# Fitting a helical minibinder to an EF-hand protein

The target was an EF-hand domain-containing protein from Pancrustacea: MVHPTQYDYQDDLPPEQIGVLRKAFDAFDRERSGSIPTDMVADILRLMGQPFNKKILDELIEEVDADKSGRLEFDEFVTLAAKFIVEEDDEAMQKELKEAFRLYDKEGNGYIPTSCLKEILRELDDQLTNEELNMMIDEIDSDGSGTVDFDEFMEMMTGE

The starting design was a minibinder of 81 residues: PSERLEMLLSLLDKLFDIFEKLFEKLEAARRSGEGRYGEHEGDDDDYYELRALLFLLYFIRRLIERFFRRVIEEMEEEEDD

Modelled complex:
Amino acid sequence: MVHPTQYDYQDDLPPEQIGVLRKAFDAFDRERSGSIPTDMVADILRLMGQPFNKKILDELIEEVDADKSGRLEFDEFVTLAAKFIVEEDDEAMQKELKEAFRLYDKEGNGYIPTSCLKEILRELDDQLTNEELNMMIDEIDSDGSGTVDFDEFMEMMTGE
Amino acid sequence: PSERLEMLLSLLDKLFDIFEKLFEKLEAARRSGEGRYGEHEGDDDDYYELRALLFLLYFIRRLIERFFRRVIEEMEEEEDD
Repeated sequence: MVHPTQYDYQDDLPPEQIGVLRKAFDAFDRERSGSIPTDMVADILRLMGQPFNKKILDELIEEVDADKSGRLEFDEFVTLAAKFIVEEDDEAMQKELKEAFRLYDKEGNGYIPTSCLKEILRELDDQLTNEELNMMIDEIDSDGSGTVDFDEFMEMMTGE
Repeated sequence: PSERLEMLLSLLDKLFDIFEKLFEKLEAARRSGEGRYGEHEGDDDDYYELRALLFLLYFIRRLIERFFRRVIEEMEEEEDD
């Protein structure tokens, strides 16, 4: 059994993000009941531009809503949202990104060829046109070098 | 909306679909392996698959954010007021 006083969800997010979540929650809590229907969480995340997997979100909602009230209080909403908003600045996440970069930098050169990234993207969705693939690659390869080094990779992933 | 804006919106829809597919693959790989909080105890193949999927998820997430920003910029340039 989890003790309620052990939830430290507010320390997982910056205060600005918690403020945005509060505004979104209050907009959907029209009756000011202190809770929102669980089916509103996906709509709020999409409104904030936060990608998520709907199946995973539904499973997490069922875990939090153990009494099956069909509603979430703000604290529960923030805890769920934090799982999808956390974040490229996390030290653990940066460590995993560094390890992933090494998997694609098979020759140990310190960079990944953009042609390799194109092939990966084409395997994920074969309906992507070459023009669309080039647009996606141009977002990463800002200097047009044909490669993505670790610094460019980290800047793209962390928003710097 | 302009042709450029429609292209960007179409690309965003595709990126969201790719993101969902990657999450499903990651979930399946985690059920067969043991990756939590970055710990590694599983097979070599499962370990490398999980890291590759994590990379792709973060990559697609960032592309979504960048193209969403470009959509907003394109809409501001096409104001009719």

The site centered on a hydrophobic surface that included target L124, M135, M136, I140, F153, M156 and M157, bordered by acidic target residues such as E132 and E139. Two binder helices lay against it. Below, residues belong to the binder unless marked as the target's. All structures were modeled, and every verdict on binding was a prediction drawn from scoring those models, with nothing measured. Each variant was made from the current lead, initially the starting design.

## The central surface and its margins

Variant 1 combined L11F, L15P and F59L, and was predicted to be severely damaging. In the lead, L11 and L15 of helix 1 rested on target M136, while F59 of helix 2 reached target L121, I140, M156 and M157. The variant could not be placed reliably on the target. Proline lacks the amide hydrogen needed for helical hydrogen bonding, making L15P a plausible cause, although its effect was not isolated.

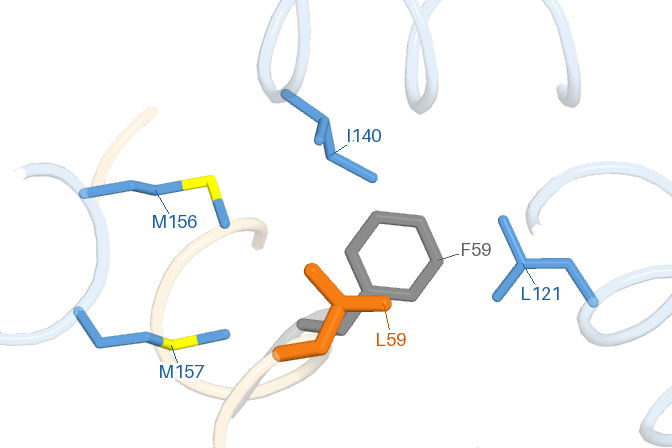
F59L is shown near target L121, I140, M156 and M157, with the old side chain gray, the new one orange and target residues blue. These views use one predicted model apiece and draw its polar contacts as dashes; the text counts only contacts that most of the models share.

Variant 2, with E24W, R61W and E65Y, was far inferior by the score. R61 had leaned on target P51 and formed a salt bridge with target E88, whereas E24 only grazed target N53 and E65 had no regular partner. No dependable binding mode emerged. Exchanging charged side chains for large aromatic ones ruled out the salt bridge and may also have hindered the fit.

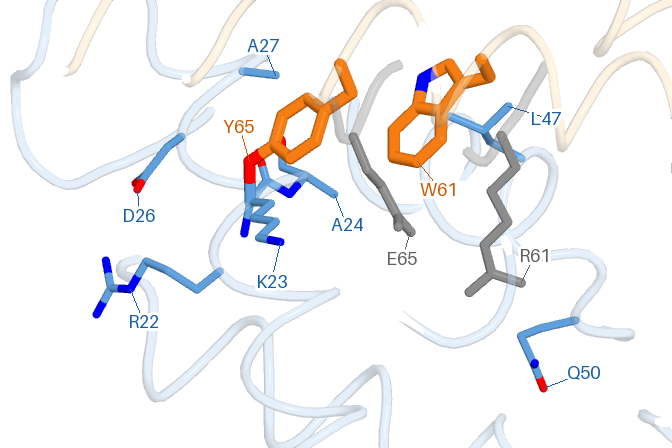
R61W and E65Y are shown with target K23, A24, A27, L47 and Q50.

Variant 3 carried A52K alone, which was predicted to be tolerated without a clear benefit. A52 had brushed target L103 and Y104, and the lysine still brushed target L103. Elsewhere, K14 gained a hydrogen bond to the backbone of target Q127. Position 52 apparently had room for a long, flexible side chain, but the starting design remained the current lead.

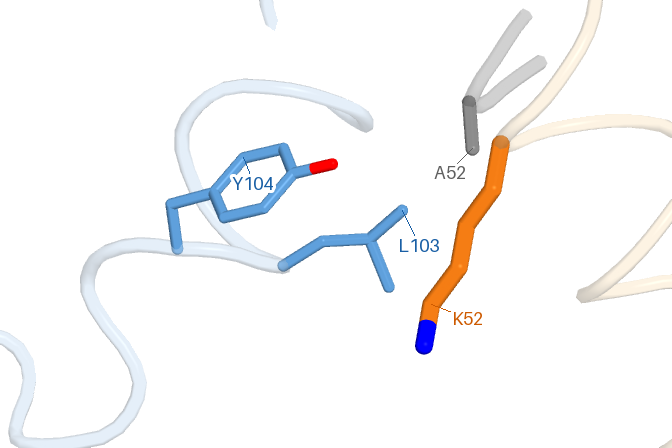
A52K is shown beside target L103 and Y104.

Variant 4 paired F23Y with Y48E and left predicted binding essentially unchanged. Y23 kept the contact with target N53 and added target I56, while E48 lay against target L103 as the tyrosine had. R51 also reached target A100. An aromatic ring at position 48 thus seemed dispensable in this pairing. Neither substitution was kept.

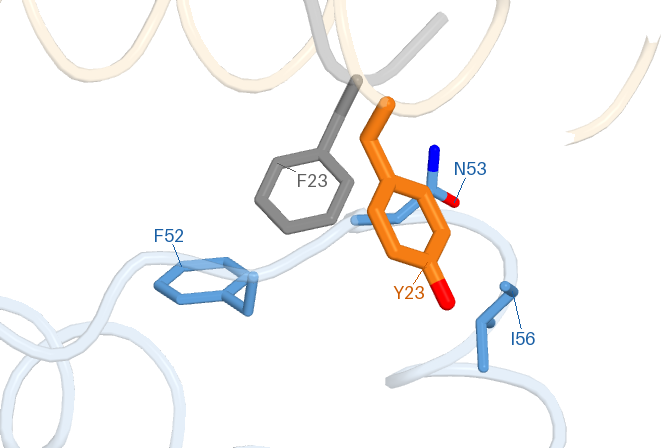
F23Y is shown with target F52, N53 and I56.

Variant 5 introduced K21Q, L56Y and L63Y, which were predicted to diminish binding sharply. L56 had fitted against target I120 and L124, and L63 against target M136 and E139, while K21 scarcely met target L124. The model found no convincing placement for the variant. The tyrosines were perhaps too bulky for spaces that suited leucine.

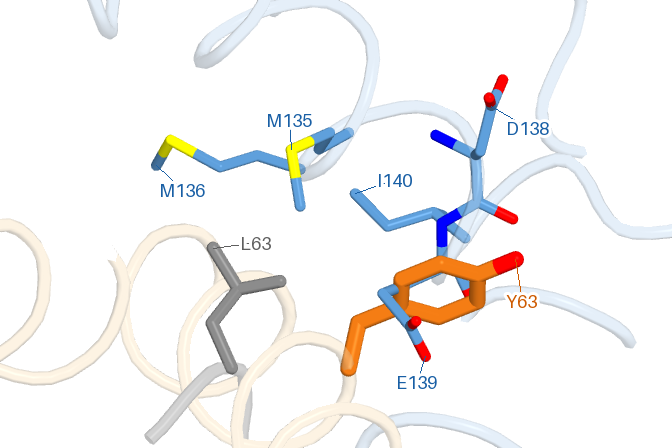
L63Y is shown near target M135, M136, E139 and I140, with the variant laid onto the earlier design's pose.

Variant 6 made the single substitution F59L and was predicted to be advantageous. The leucine gave up target L121 but still met target I140, M156 and M157. On helix 1, K14 gained a hydrogen bond to the backbone of target Q127, F16 reached target Q50, and I18 reached target L128. A somewhat smaller hydrophobic side chain may have let the helices settle more closely. This design became the current lead, and it showed that F59L alone could not explain variant 1.

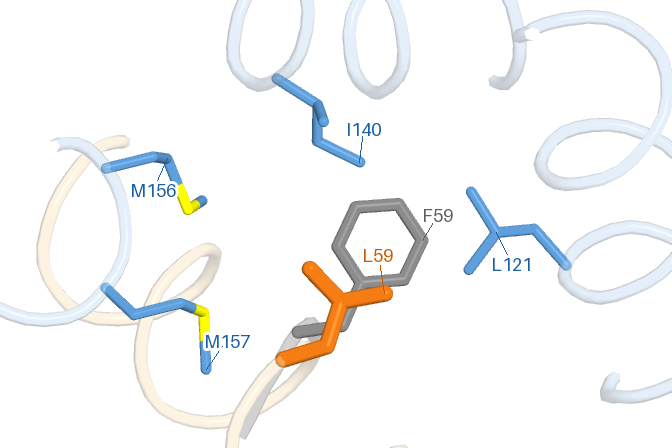
F59L is shown among target L121, I140, M156 and M157.

Variant 7 applied L59Y, I60D and R66Y to that lead and was predicted to be highly damaging. L59 had occupied the central hydrophobic surface, I60 had rested on target L124, and R66 had formed a salt bridge with target E139. No reliable complex was obtained. Burying a hydroxyl or a carboxylate without a polar partner is costly, and either that cost or the loss of the salt bridge could have contributed.

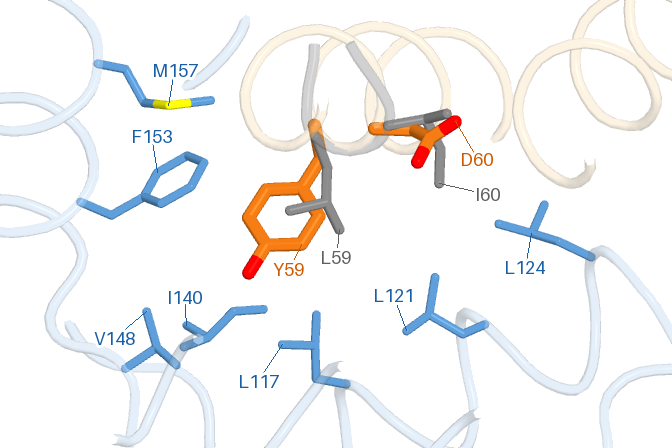
L59Y and I60D are shown with target L121, L124, I140 and F153.

Variant 8, bearing F19L, F55Y and I60V, was markedly inferior by the score. F19 had lain against target P51 and F52, but L19 only skimmed target G49, and V60 lost the isoleucine's hold on target L124. Y55 retained target A100, Y104 and F153, although it brought a hydroxyl into largely nonpolar surroundings. A new salt bridge from E20 to target R46 evidently did not compensate. Even conservative substitutions could be costly together.

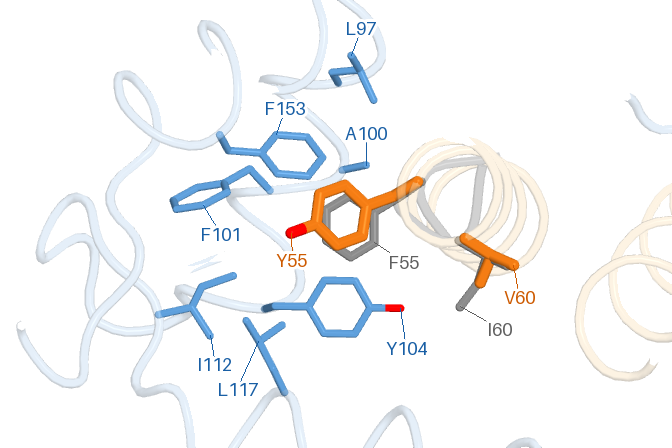
F55Y and I60V are shown with target L97, A100, Y104 and F153.

Variant 9 contained only L11R, which was predicted to diminish binding greatly. L11 had nestled against target E132, M135 and M136, and with arginine the binder had no trustworthy pose. Although the nearby glutamate offered an opposite charge, the target's methionines probably required a nonpolar neighbor here.

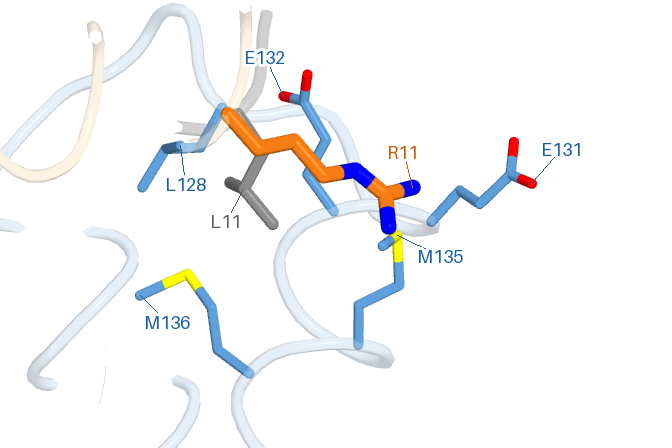
L11R is shown near target E132, M135 and M136, with the variant superimposed on the earlier design's pose.

## Along the target helix bearing E96 and L103

Variant 10 joined R51L with M75K and was predicted to be strongly damaging. R51 had formed a salt bridge with target E96 and lain along target E99 and L103. The leucine met target A100 and L103 but could not pair with a charge. Position 75 had no persistent contact before or after. The binder shifted, parting L11 from target E132 and breaking the K14 hydrogen bond to target Q127. The arginine may have helped hold it in register.

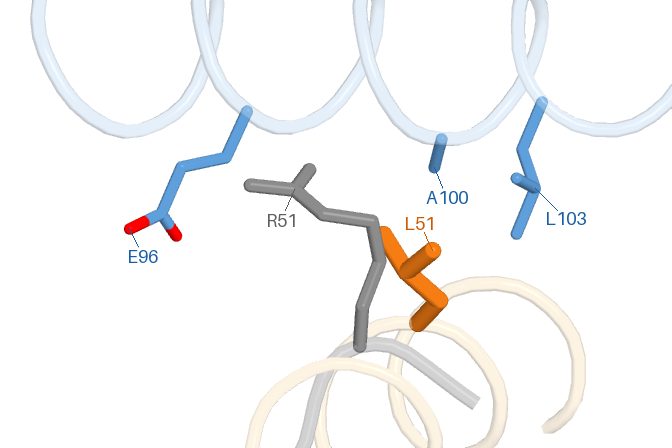
R51L is shown with target E96, A100 and L103, with the old binder laid onto the new pose.

Variant 11 brought together A52K, L54K and E76I, and was predicted to boost binding. K52 rested on target L103, which the alanine had only grazed, and F55 gained target L97. Position 54 stayed in light contact with target E96, where lysine may have offered a better electrostatic match, and position 76 still had no steady partner. L59 lost target M157, and R66 lost its packing against target E139. The contacts did not clearly assign the benefit, and A52K alone had earlier been neutral. All three substitutions joined F59L in the current lead.

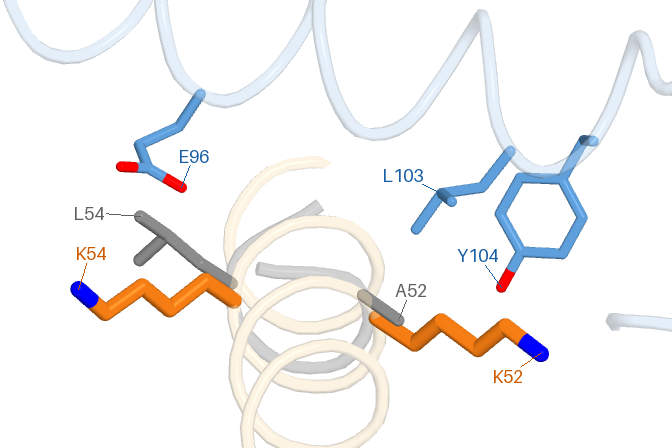
A52K and L54K are shown with target E96, L103 and Y104.

Variant 12 comprised E20I, R31Y and F55Y, and proved much inferior by the score. Position 20 exchanged a glancing contact with target F52 for one with target R46, and position 31 remained uninvolved. Y55 kept target A100, Y104 and F153 but lost target L97, while Y58 lost a hydrogen bond to target E88. F55Y had now appeared in two poor variants, suggesting that its hydroxyl was unwelcome, though neither tested it alone.

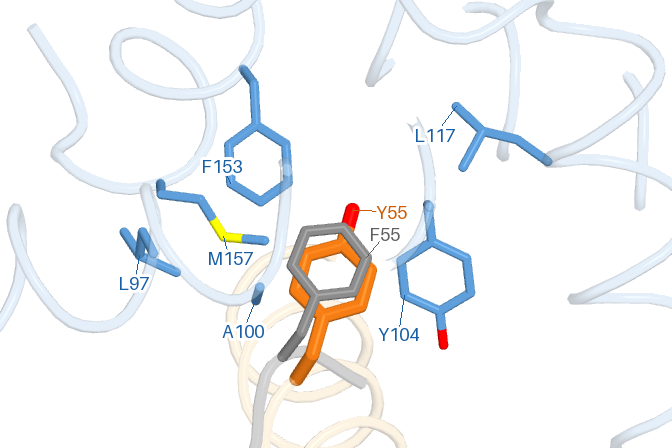
F55Y is shown among target L97, A100, Y104 and F153.

## The patch around target R46

Variant 13, with F16I and D80N, was superior by the score. F16 had contacted target R46 and G49, whereas I16 contacted target R46 and L47, the latter a natural partner for an aliphatic side chain. N80 lightly touched target R32, where D80 had lacked a steady contact. Elsewhere, D17 and E20 gained salt bridges to target R46, and R61 gained a hydrogen bond to the backbone of target M48. These gains plausibly outweighed the separation of F19 from target P51 and the lost hydrogen bond from Y58 to target E88. Both substitutions passed into the current lead.

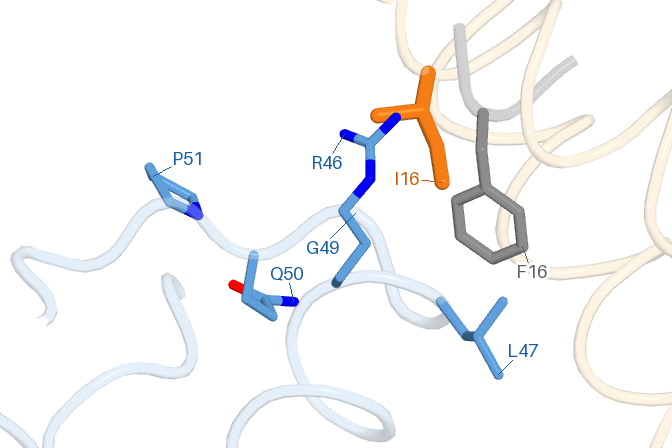
F16I is shown beside target R46, L47, G49, Q50 and P51.

## Helix 2 and the target's C-terminal region

Variant 14 combined K54Y with L59A and was predicted to be very damaging. K54 had lain against target E96, and L59 against target I140 and F153. Modeling gave no credible bound arrangement. Alanine was probably too short to fill the space at position 59, although the loss of the positive charge beside target E96 may also have mattered.

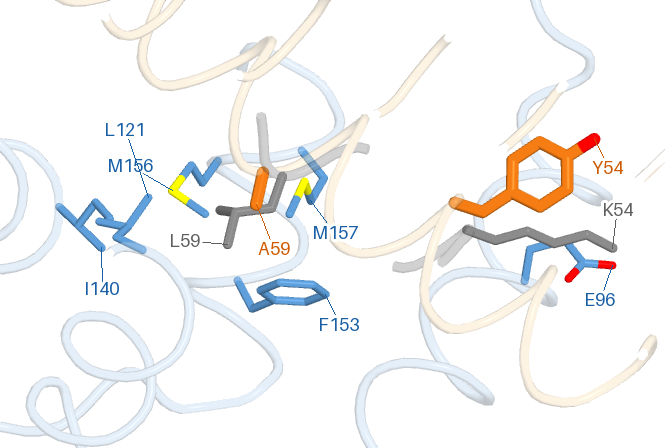
L59A and K54Y are shown with target E96, I140, F153 and M156.

Variant 15 carried D13E and R62K, which were predicted to be tolerated, with little change either way. E13 preserved the salt bridge to target R46. K62 still rested on target M156 and M157 and hydrogen-bonded to the backbone of target G159, but lacked the arginine's bonds to the backbones of those methionines. Keeping the charges and the packing apparently sufficed. The current lead stayed as it was.

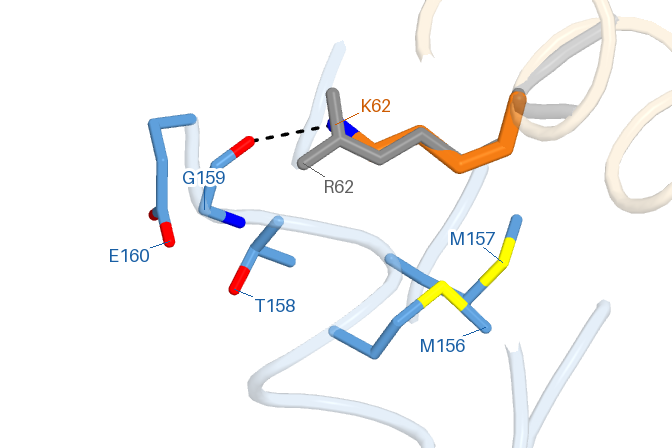
R62K is shown with target M156, M157, T158, G159 and E160.

## The whole interface

The best design overall was variant 13, which carried F16I, A52K, L54K, F59L, E76I and D80N. It was far superior to the start by the score, and its interface was modeled with confidence.

Its sequence was: PSERLEMLLSLLDKLIDIFEKLFEKLEAARRSGEGRYGEHEGDDDDYYELRKLKFLLYLIRRLIERFFRRVIEEMIEEEND

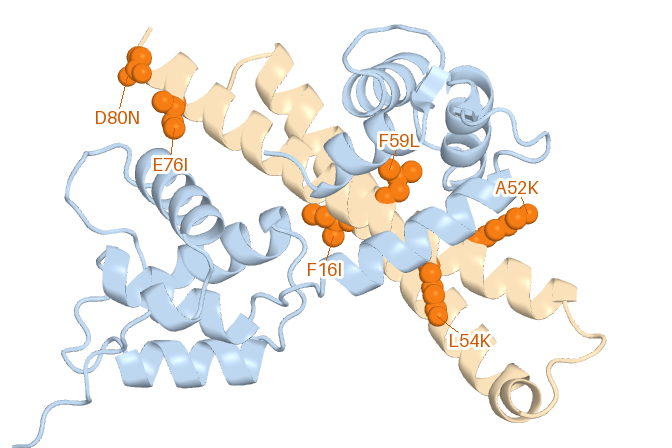
The final complex is shown with the target pale blue, the binder pale orange and the side chains that differ from the start as orange spheres.

The predictions favored a hydrophobic center with carefully sized side chains. The clearest evidence came from single substitutions: leucine was preferred to phenylalanine at position 59, facing target I140, and to arginine at position 11, facing target M135 and M136. In the final model, F55 met target L97 and F153, L56 and I60 met target L124, and L15, L63 and F67 met target M136. Nonpolar contact extended through I16 and F68 to target L47, and through I72, M75 and I76 to target A27.

Around this center, the predictions favored complementary charges. Acidic D13, D17 and E20 faced target R46, while basic K14 faced target E132, K54 faced target E96, and R66 and R70 faced target E139. R61 and R62 supplied hydrogen bonds to the target's backbone.

Judging from combined substitutions, whose individual effects remained uncertain, the predictions argued against proline within helix 1, tyrosine at positions 55, 56, 59 or 63, alanine at 59, a shorter or charged side chain at 60, and loss of the arginines at 51, 61 or 66.